Side-chain swaps in an antibody against a bacterial Tox-REase-5 domain-containing protein

The target sequence: MSARSAAYQSRITGRPADINYVVAGVKFDGFDEERGALLEAKGPGYATFVRMGGSDTAKGLVSQAERQLDATSRKLPIEWHFAEEIAALAVIKLFKFRDVTHISVIYTP

The starting antibody Fv, heavy and light variable domains: VH: EVQLLESGGDLIQPGGSLRLSCAASGVTVSDYQMSWVRQAPGKGLEWVSIISEEGDTNYADSVKGRFTISRDNSKNTLYLQMHSLRAEDTAVYYCARLEDTGFMDVWGKGTTVTVSS VL: DIVMTQSPSFLSASVGDRVTITCRASQGVDNYLAWYQQKPGKAPKLLIQAASTLQSGVPSRFSGSGSGTEFTLTISSLQPEDFATYYCQQVYFFPFTFGQGTKVEIK

Predicted starting complex, target first:
């Protein structure tokens, strides 16, 4: 994980980047106790590959989302925070196309 | 100041192999997307390859299966491993740093590859 | 592949002239379009990103416009240091293709 991605993750979760939450064997970057939401932080570097729906990056994000949804049985809120607006918009479109629901995709600069 | 310095260009026979290096200073290569772009003598620019911060790669069809982009984070260096070289691979090879959306805002000076019998 | 076609391929102009270079994409690329300047023996230099955003340190006589499939680079008053080859590039979809270039020479 790059230094920029680690810094972003710590800013989103309020915790060191080497700490994560595990639900049914699946890792999340953090948990917001007040909202009851599981947190995923996507730092800089997604904007180019993720908007190309056939890319390994796009496929990997869908696979990660599906594992997270399976792990929580779609019963806990999941928030994906993106450092880049273009990446967030591309993932919103990708998740709509792939029928990935119950994950909030958020641009958090 | 951010600088990129390519090396490893040479005169080589068709079918040969060569590894280009791009040493970076003033920037950490693993923090950015990086590309190789080439220019044949008297010709225009041709995009060759990209590696993302996360290690995803893509290649121009003309080099796919023969070229591999990689980096060594401990040496802060980008590589282009070239196999099965052809005459049409003759070019100046540039490495470039990409800003987040894919525009190439820092370029190296280039290194020359000549593939000739 | 998205084919980028520049017009003209060659341009002869005088210092002080207004110069316009057109770039056409074979399919829509939104604003994922860059302009580069290249002088002989040198690496390309990014002038404009996202169709119209001028890079830091680039003189204000350079401007870019357009979206989708048609893009324009304009030099409002050509200076001696502007004689170079100019390339457009799309970064919308792989491969990230360049136009064939426009060489601007002194008349």
């Amino acid at each position: 994980m790059s230094a920029r991605s680690a810094a972003y993750q710590s800013r989103i979760t309020g915790r060191p980047a080497d700490i994560n939450y595990v639900v049914a064997g699946v890792k999340f970057d953090g948990f917001d106790e007040e909202r009851g939401a599981l947190l995923e932080a996507k730092g800089p570097g997604y904007a180019t590959f993720v908007r190309m729906g056939g890319s390994d990056t796009a496929k990997g994000l869908v696979s990660q989302a599906e594992r997270q949804l399976d792990a929580t049985s779609r019963k806990l809120p999941i928030e994906w925070h993106f450092a880049e607006e273009i990446a967030a918009l591309a993932v919103i479109k990708l998740f709509k196309f792939r029928d990935v629901t119950h994950i909030s995709v958020i641009y958090t600069p | 100041e951010v600088q990129l310095l390519e090396s490893g260009g040479d005169l080589i026979q068709p079918g040969g192999s060569l590894r280009l290096s791009c040493a970076a200073s003033g920037v950490t290569v693993s923090d950015y997307q990086m590309s190789w772009v080439r220019q044949a003598p008297g010709k225009g620019l041709e995009w060759v390859s990209i590696i993302s911060e996360e290690g995803d790669t893509n290649y121009a069809d003309s080099v796919k299966g023969r070229f591999t982009i990689s980096r060594d984070n401990s040496k802060n260096t980008l590589y282009l491993q070239m196999h099965s070289l052809r005459a049409e691979d003759t070019a100046v090879y540039y490495c470039a740093r990409l800003e987040d959306t894919g525009f190439m805002d820092v370029w190296g000076k280039g290194t020359t590859v000549t593939v000739s019998s | 592949d998205i084919v980028m076609t520049q017009s003209p391929s060659f341009l002869s102009a005088s210092v002080g002239d207004r110069v316009t270079i057109t770039c056409r994409a074979s399919q829509g690329v939104d604003n994922y379009l860059a302009w580069y300047q290249q002088k002989p023996g040198k690496a390309p230099k990014l002038l404009i990103q996202a169709a119209s955003t001028l890079q830091s340190g680039v003189p204000s006589r350079f401007s870019g416009s357009g979206s989708g499939t048609e893009f324009t680079l304009t030099i409002s008053s050509l200076q001696p240091e502007d004689f170079a080859t100019y390339y457009c590039q799309q970064v919308y979809f792989f491969p990230f293709t360049f136009g064939q270039g426009t060489k601007v020479e002194i008349k």

The site includes the target's helical residues Arg4, Phe49, Arg51, Asp56, Thr57 and Ile86, along with loop residues such as Gly45, Thr48, Met52 and Glu84. Antibody residues are labelled heavy or light and numbered sequentially along each chain; all others belong to the target. Every structure here is computed, and every ranking reflects a predicted interface rather than a measurement. Each variant is built on and compared with the reference, the best design so far.

The first variant combines heavy D56F, light Y32R and light F94Y. Heavy Asp56 hydrogen-bonds to Thr57 and rests against Phe49 and Asp56, light Tyr32 touches Arg51 and Ile86, and light Phe94 covers Thr48, Phe49 and Met52. It ranks much lower, with no reliable pose. Losing side-chain hydrogen bonds or putting a positive charge beside Arg51 could each be responsible.

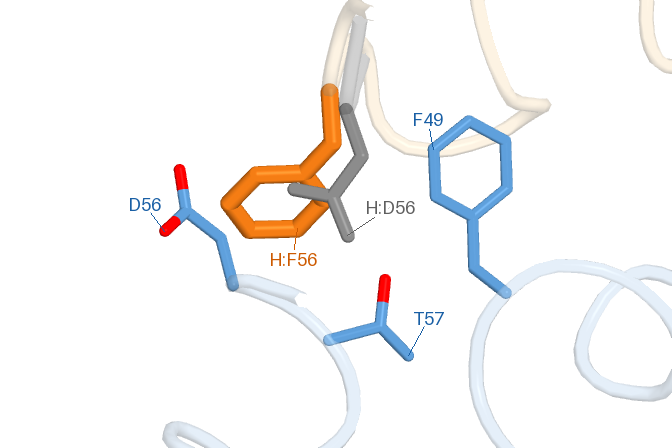
Heavy D56F, overlaid on the earlier pose near Phe49, Asp56 and Thr57, with the old side chain gray, the new one orange and target residues blue. The close-ups each come from a single predicted structure, whose polar contacts are dashed; some don't hold up in repeat predictions, and the text doesn't count them.

Next come heavy D31Y, light Y92V and light F93I. Heavy Asp31 lies against Arg4 and hydrogen-bonds to it through its backbone, light Tyr92 makes a backbone bond to Arg51, and light Phe93 touches Met52. The result ranks far lower. The model cannot place it with confidence, so no contacts are available to explain the drop.

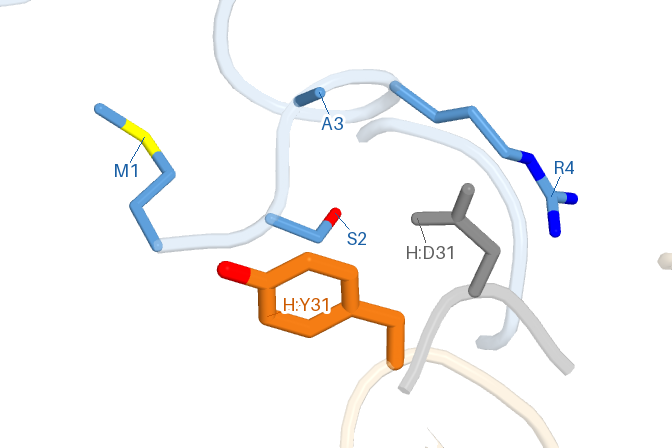
Heavy D31Y beside target residues Met1 through Arg4.

Heavy E53A and light F96R replace a glutamate resting on Gly45 and a ring resting on Thr48 and Met52. This pair ranks well below the reference and yields no dependable pose. Arginine may suit a largely nonpolar patch near Arg51 poorly, though the alanine could also contribute.

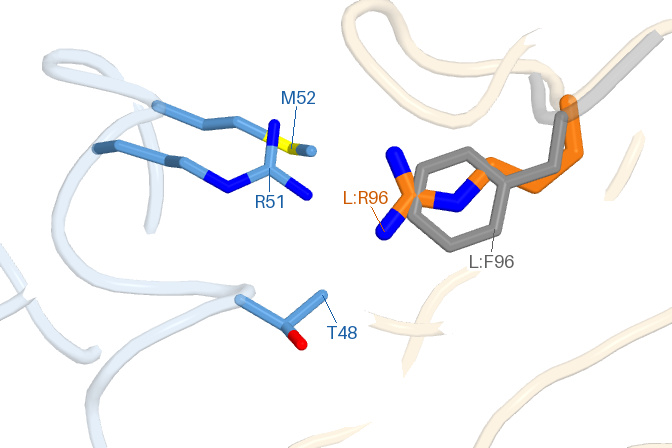
Light F96R, overlaid on the earlier pose, with Thr48, Arg51 and Met52.

Another variant makes heavy E53L, heavy D56E and light F93Y, at the positions facing Gly45, the Phe49 and Thr57 patch, and Met52 respectively. It ranks higher, and all three swaps enter the reference. Heavy Leu53 and light Tyr93 keep their predecessors' partners. Heavy Glu56 retains the bonds to Thr57, reaches Ser55 and adds a hydrogen bond to the backbone of Asp56, while heavy Asn58 now meets Phe49. Glutamate's extra carbon plausibly helps, but this variant alone cannot assign credit.

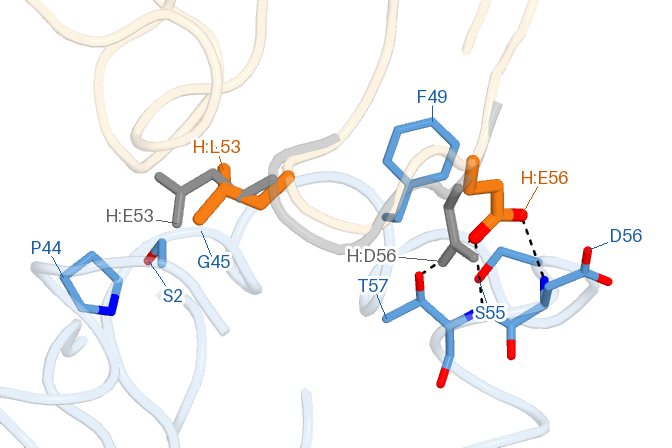
Heavy D56E and E53L, with target residues including Gly45, Phe49, Ser55, Asp56 and Thr57.

Heavy E56T is a lone swap of that glutamate, which touches Phe49 and Ser55 and bonds to Asp56 and Thr57. The variant ranks lower. Threonine keeps one hydrogen bond to Thr57 but loses Ser55 and both bonds to the target backbone, probably because it is too short.

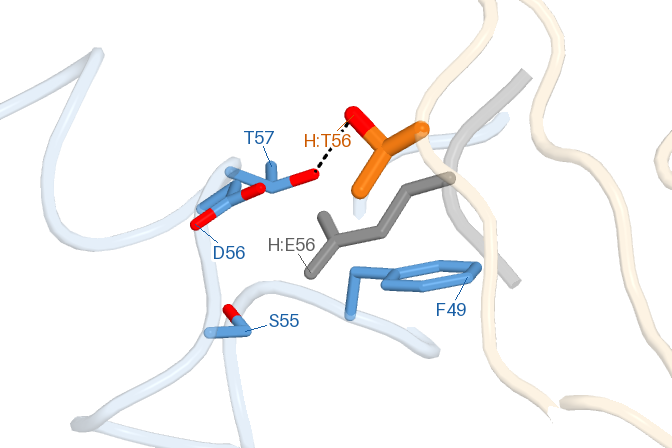
Heavy E56T with Phe49, Ser55, Asp56 and Thr57.

Heavy E56N puts a neutral amide in place of the same glutamate, whose charge sits close to the like-charged Asp56. It too ranks lower. Asparagine bonds to Thr57 but misses the target backbone, and heavy Asn58 leaves Phe49. Removing the charge apparently does not make up for those losses.

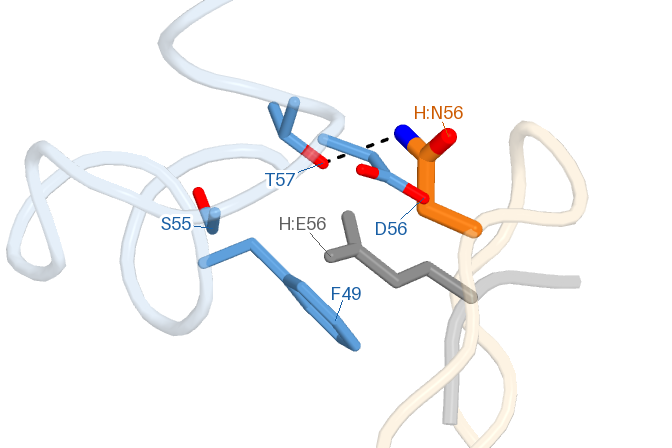
Heavy E56N against Phe49, Ser55, Asp56 and Thr57.

With heavy E56R, the charge next to Asp56 is reversed. The ranking is lower than the reference's. Arginine forms no salt bridge with Asp56; it hydrogen-bonds to Tyr46 and lies against Phe49 and Thr57. Together, these single swaps suggest that glutamate's reach and ability to accept backbone hydrogen bonds outweigh the nearby like charge.

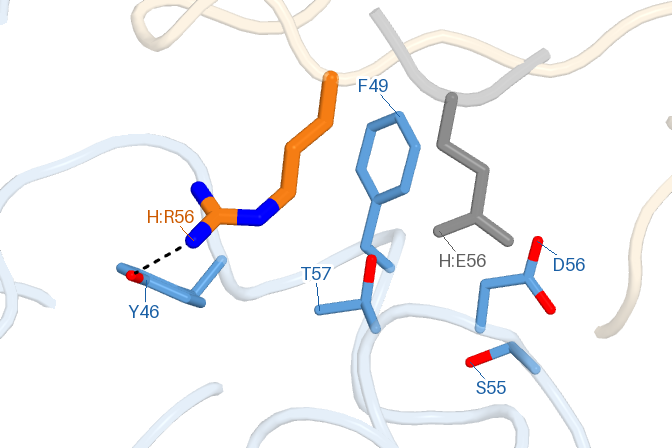
Heavy E56R with Tyr46, Phe49, Ser55, Asp56 and Thr57.

Heavy G102D, light Y32E and light Y93W alter a glycine that grazes Thr48, the ring on Arg51 and Ile86, and the ring on Met52. Together they rank far lower. Heavy Asp102 gains a salt bridge with Arg51 and a hydrogen bond to Thr48, and light Trp93 stays on Met52. However, light Glu32 only brushes Ile86, and heavy Thr101 loses its backbone bond to Thr48. The cost of shielding new charges from water may exceed what the salt bridge returns.

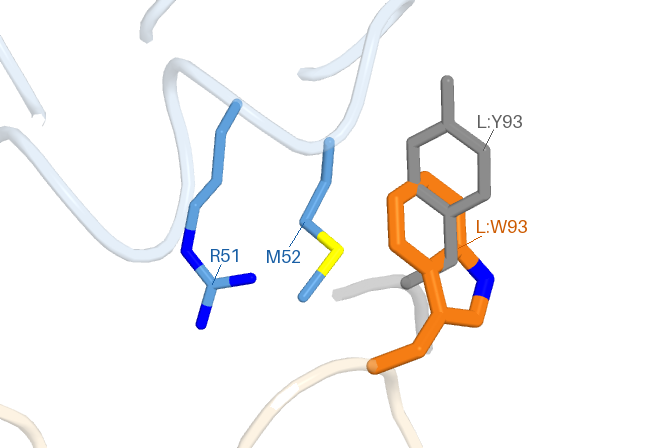
Light Y93W beside Arg51 and Met52.

Light Y93A and F94G remove two neighbouring rings, both on Met52, with light Phe94 also covering Thr48 and Phe49. This variant ranks lower. The small replacements hardly reach the target, and although heavy Ile50 and heavy Asn58 pick up Met52, they probably cannot replace so much nonpolar surface.

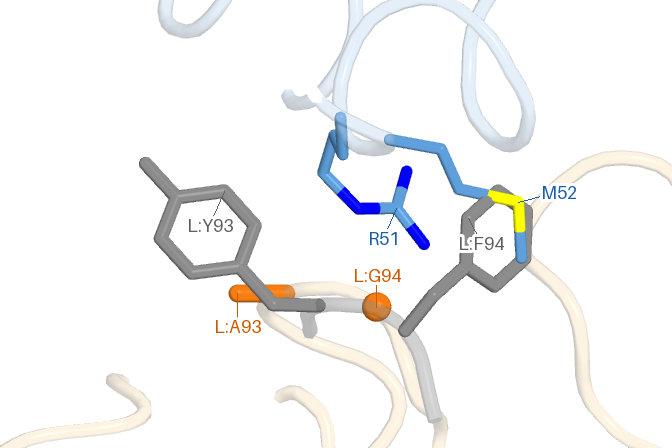
Light F94G and Y93A near Arg51 and Met52, with the old binder overlaid on the new pose.

Three aspartates arrive with heavy E56D, heavy T101D and light N31D. Heavy Glu56 holds the backbone of Asp56 and Thr57, heavy Thr101 touches Ile86 and bonds to Thr48 through its backbone, and light Asn31 has no consistent partner. The design ranks much lower, and its pose is uncertain. Shorter reach at heavy 56 and a charge against Ile86 are both possible causes.

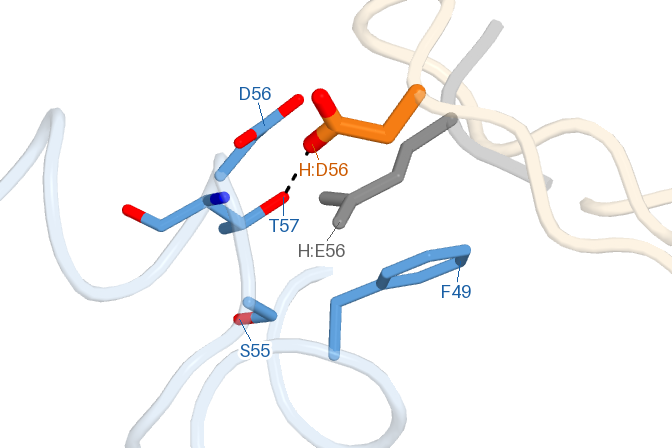
Heavy E56D with Phe49, Ser55, Asp56 and Thr57.

Heavy D100G and T101Q change adjacent residues in the third heavy-chain binding loop. The aspartate forms a salt bridge with Arg4 but also presses against the like-charged Glu84, and the threonine contacts Thr48 and Ile86. The pair ranks higher and becomes part of the reference. Heavy Gly100 makes little contact, while heavy Glu99 takes over the salt bridge. Heavy Gln101 stays on Ile86 and makes a backbone bond to Arg51. Easing repulsion at Glu84 while keeping Arg4 paired is a reasonable explanation, though neither swap is tested alone.

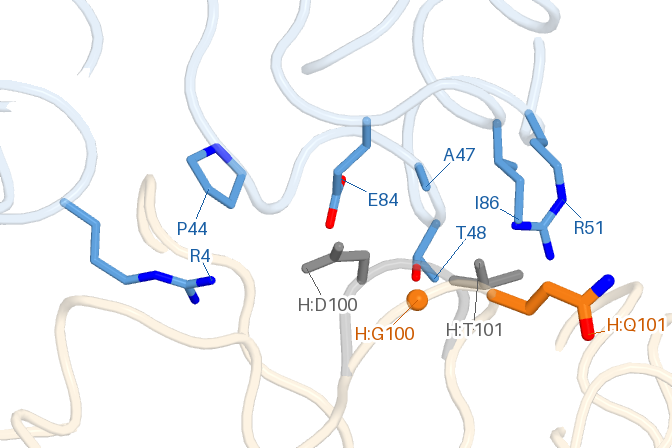
Heavy T101Q and D100G among target residues including Arg4, Thr48, Arg51, Glu84 and Ile86.

Heavy S30V, heavy S52G and light F96L replace a serine near Ser2, a serine on Phe49, and the ring on Thr48 and Met52. The outcome is a far lower rank. Heavy Val30 and heavy Leu53 gain bonds to Ser2, but heavy Gly52 scarcely meets Phe49, light Leu96 loses Thr48, and heavy Gln33 no longer bonds to Thr48. Contacts at the edge seem a poor trade for those in the centre.

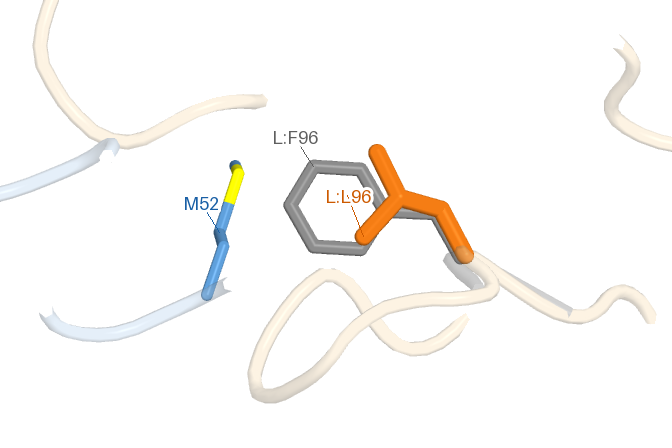
Light F96L beside Met52, with the old binder overlaid on the new pose.

Light Y32Q alone replaces a tyrosine that now rests only on Arg51. It ranks higher and is carried forward. The glutamine just skims Ile86. Heavy Gln101 exchanges its Arg51 bond for two with Thr48 and settles against Ala47, while light Val91 loses its bond to Arg51 and light Tyr93 leaves Met52. The benefit may be indirect, since these mixed changes do not clearly explain it.

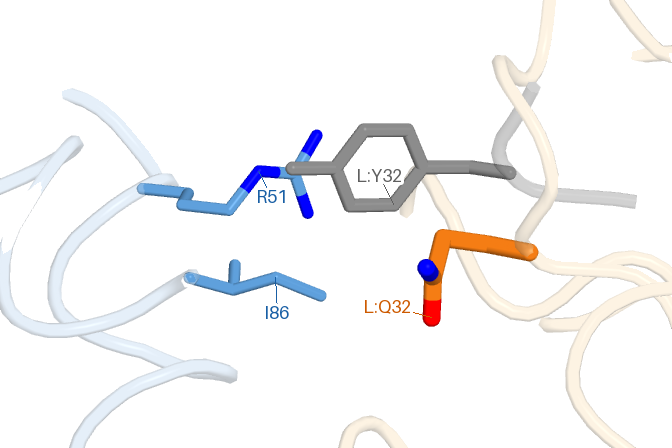
Light Y32Q with Arg51 and Ile86.

Heavy T57M, heavy Q101T and light Q32M follow. Heavy Thr57 has only slight contact with Phe49, heavy Gln101 engages Ala47, Thr48 and Ile86, and light Gln32 skims Ile86. This variant ranks higher, so the reference takes all three. Heavy Met57 remains peripheral, and heavy Thr101 keeps the same partners, giving up only the side-chain bond to Thr48. Light Met32 lies against both Arg51 and Ile86, and the light Val91 and light Tyr93 contacts return. Flexible, uncharged methionine plausibly fits between arginine's carbon chain and isoleucine, although its share of the gain is unknown.

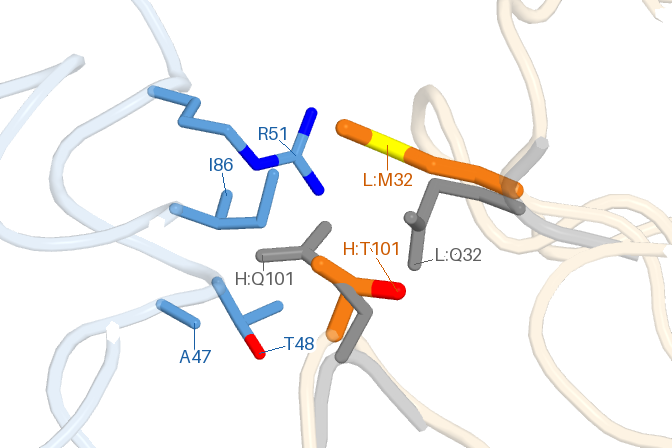
Heavy Q101T and light Q32M with Ala47, Thr48, Arg51 and Ile86.

Heavy S30G, L53I and E56D alter the serine near Ser2, the leucine on Gly45 and the glutamate spanning Phe49 and Ser55 to Thr57. The combination ranks lower. The first two positions keep similar contacts, whereas heavy Asp56 loses Ser55 and the bond to the backbone of the target's Asp56. Insufficient reach is again the likeliest reason.

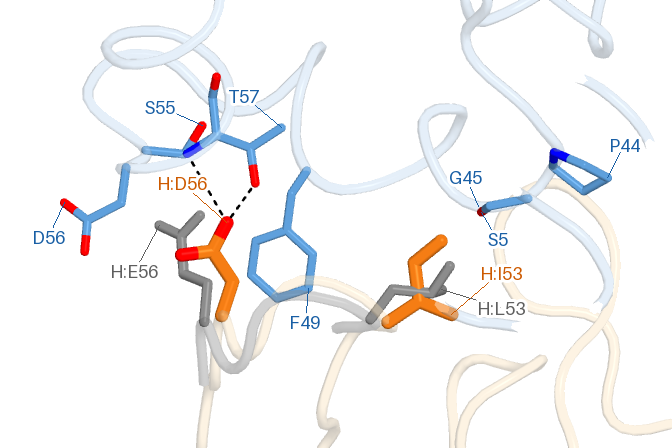
Heavy E56D and L53I, with target residues including Gly45, Phe49, Ser55, Asp56 and Thr57.

The best design overall carries heavy E53L, D56E, T57M and D100G with light Y32M and F93Y. It ranks far higher than the start, and its predicted interface is confident.

Its sequence: VH: EVQLLESGGDLIQPGGSLRLSCAASGVTVSDYQMSWVRQAPGKGLEWVSIISLEGEMNYADSVKGRFTISRDNSKNTLYLQMHSLRAEDTAVYYCARLEGTGFMDVWGKGTTVTVSS VL: DIVMTQSPSFLSASVGDRVTITCRASQGVDNMLAWYQQKPGKAPKLLIQAASTLQSGVPSRFSGSGSGTEFTLTISSLQPEDFATYYCQQVYYFPFTFGQGTKVEIK

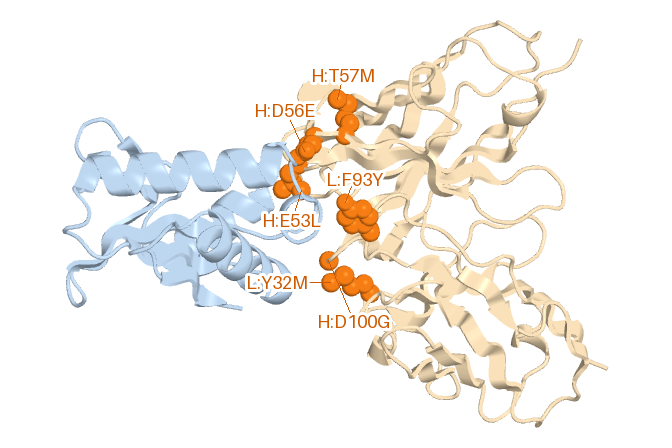
The final complex, with the target pale blue, the binder pale orange and side chains that differ from the start as orange spheres.

Against this target, the predictions favor a well-covered centre at Thr48, Phe49 and Met52, with aromatic rings at light 93, 94 and 96, heavy Ile50 and heavy Ser52 against Phe49, and heavy Gln33 bonding to Thr48. The clearest single preference is glutamate at heavy 56, long enough to accept hydrogen bonds from the backbone of Asp56 and Thr57. Arg4 is met by acidic residues, heavy Asp31 and heavy Glu99, with glycine at heavy 100 leaving room beside Glu84. Arg51 bonds to the backbone of light 91 and 92, and neighbouring Ile86 appears to suit uncharged side chains such as light Met32 and heavy Thr101.

The predictions disfavor shortening heavy 56 or reversing its charge. With less certainty, because these swaps come in groups, they also argue against shrinking the central rings or adding charges at light 32, light 96, heavy 101 or heavy 102, even where a new salt bridge forms.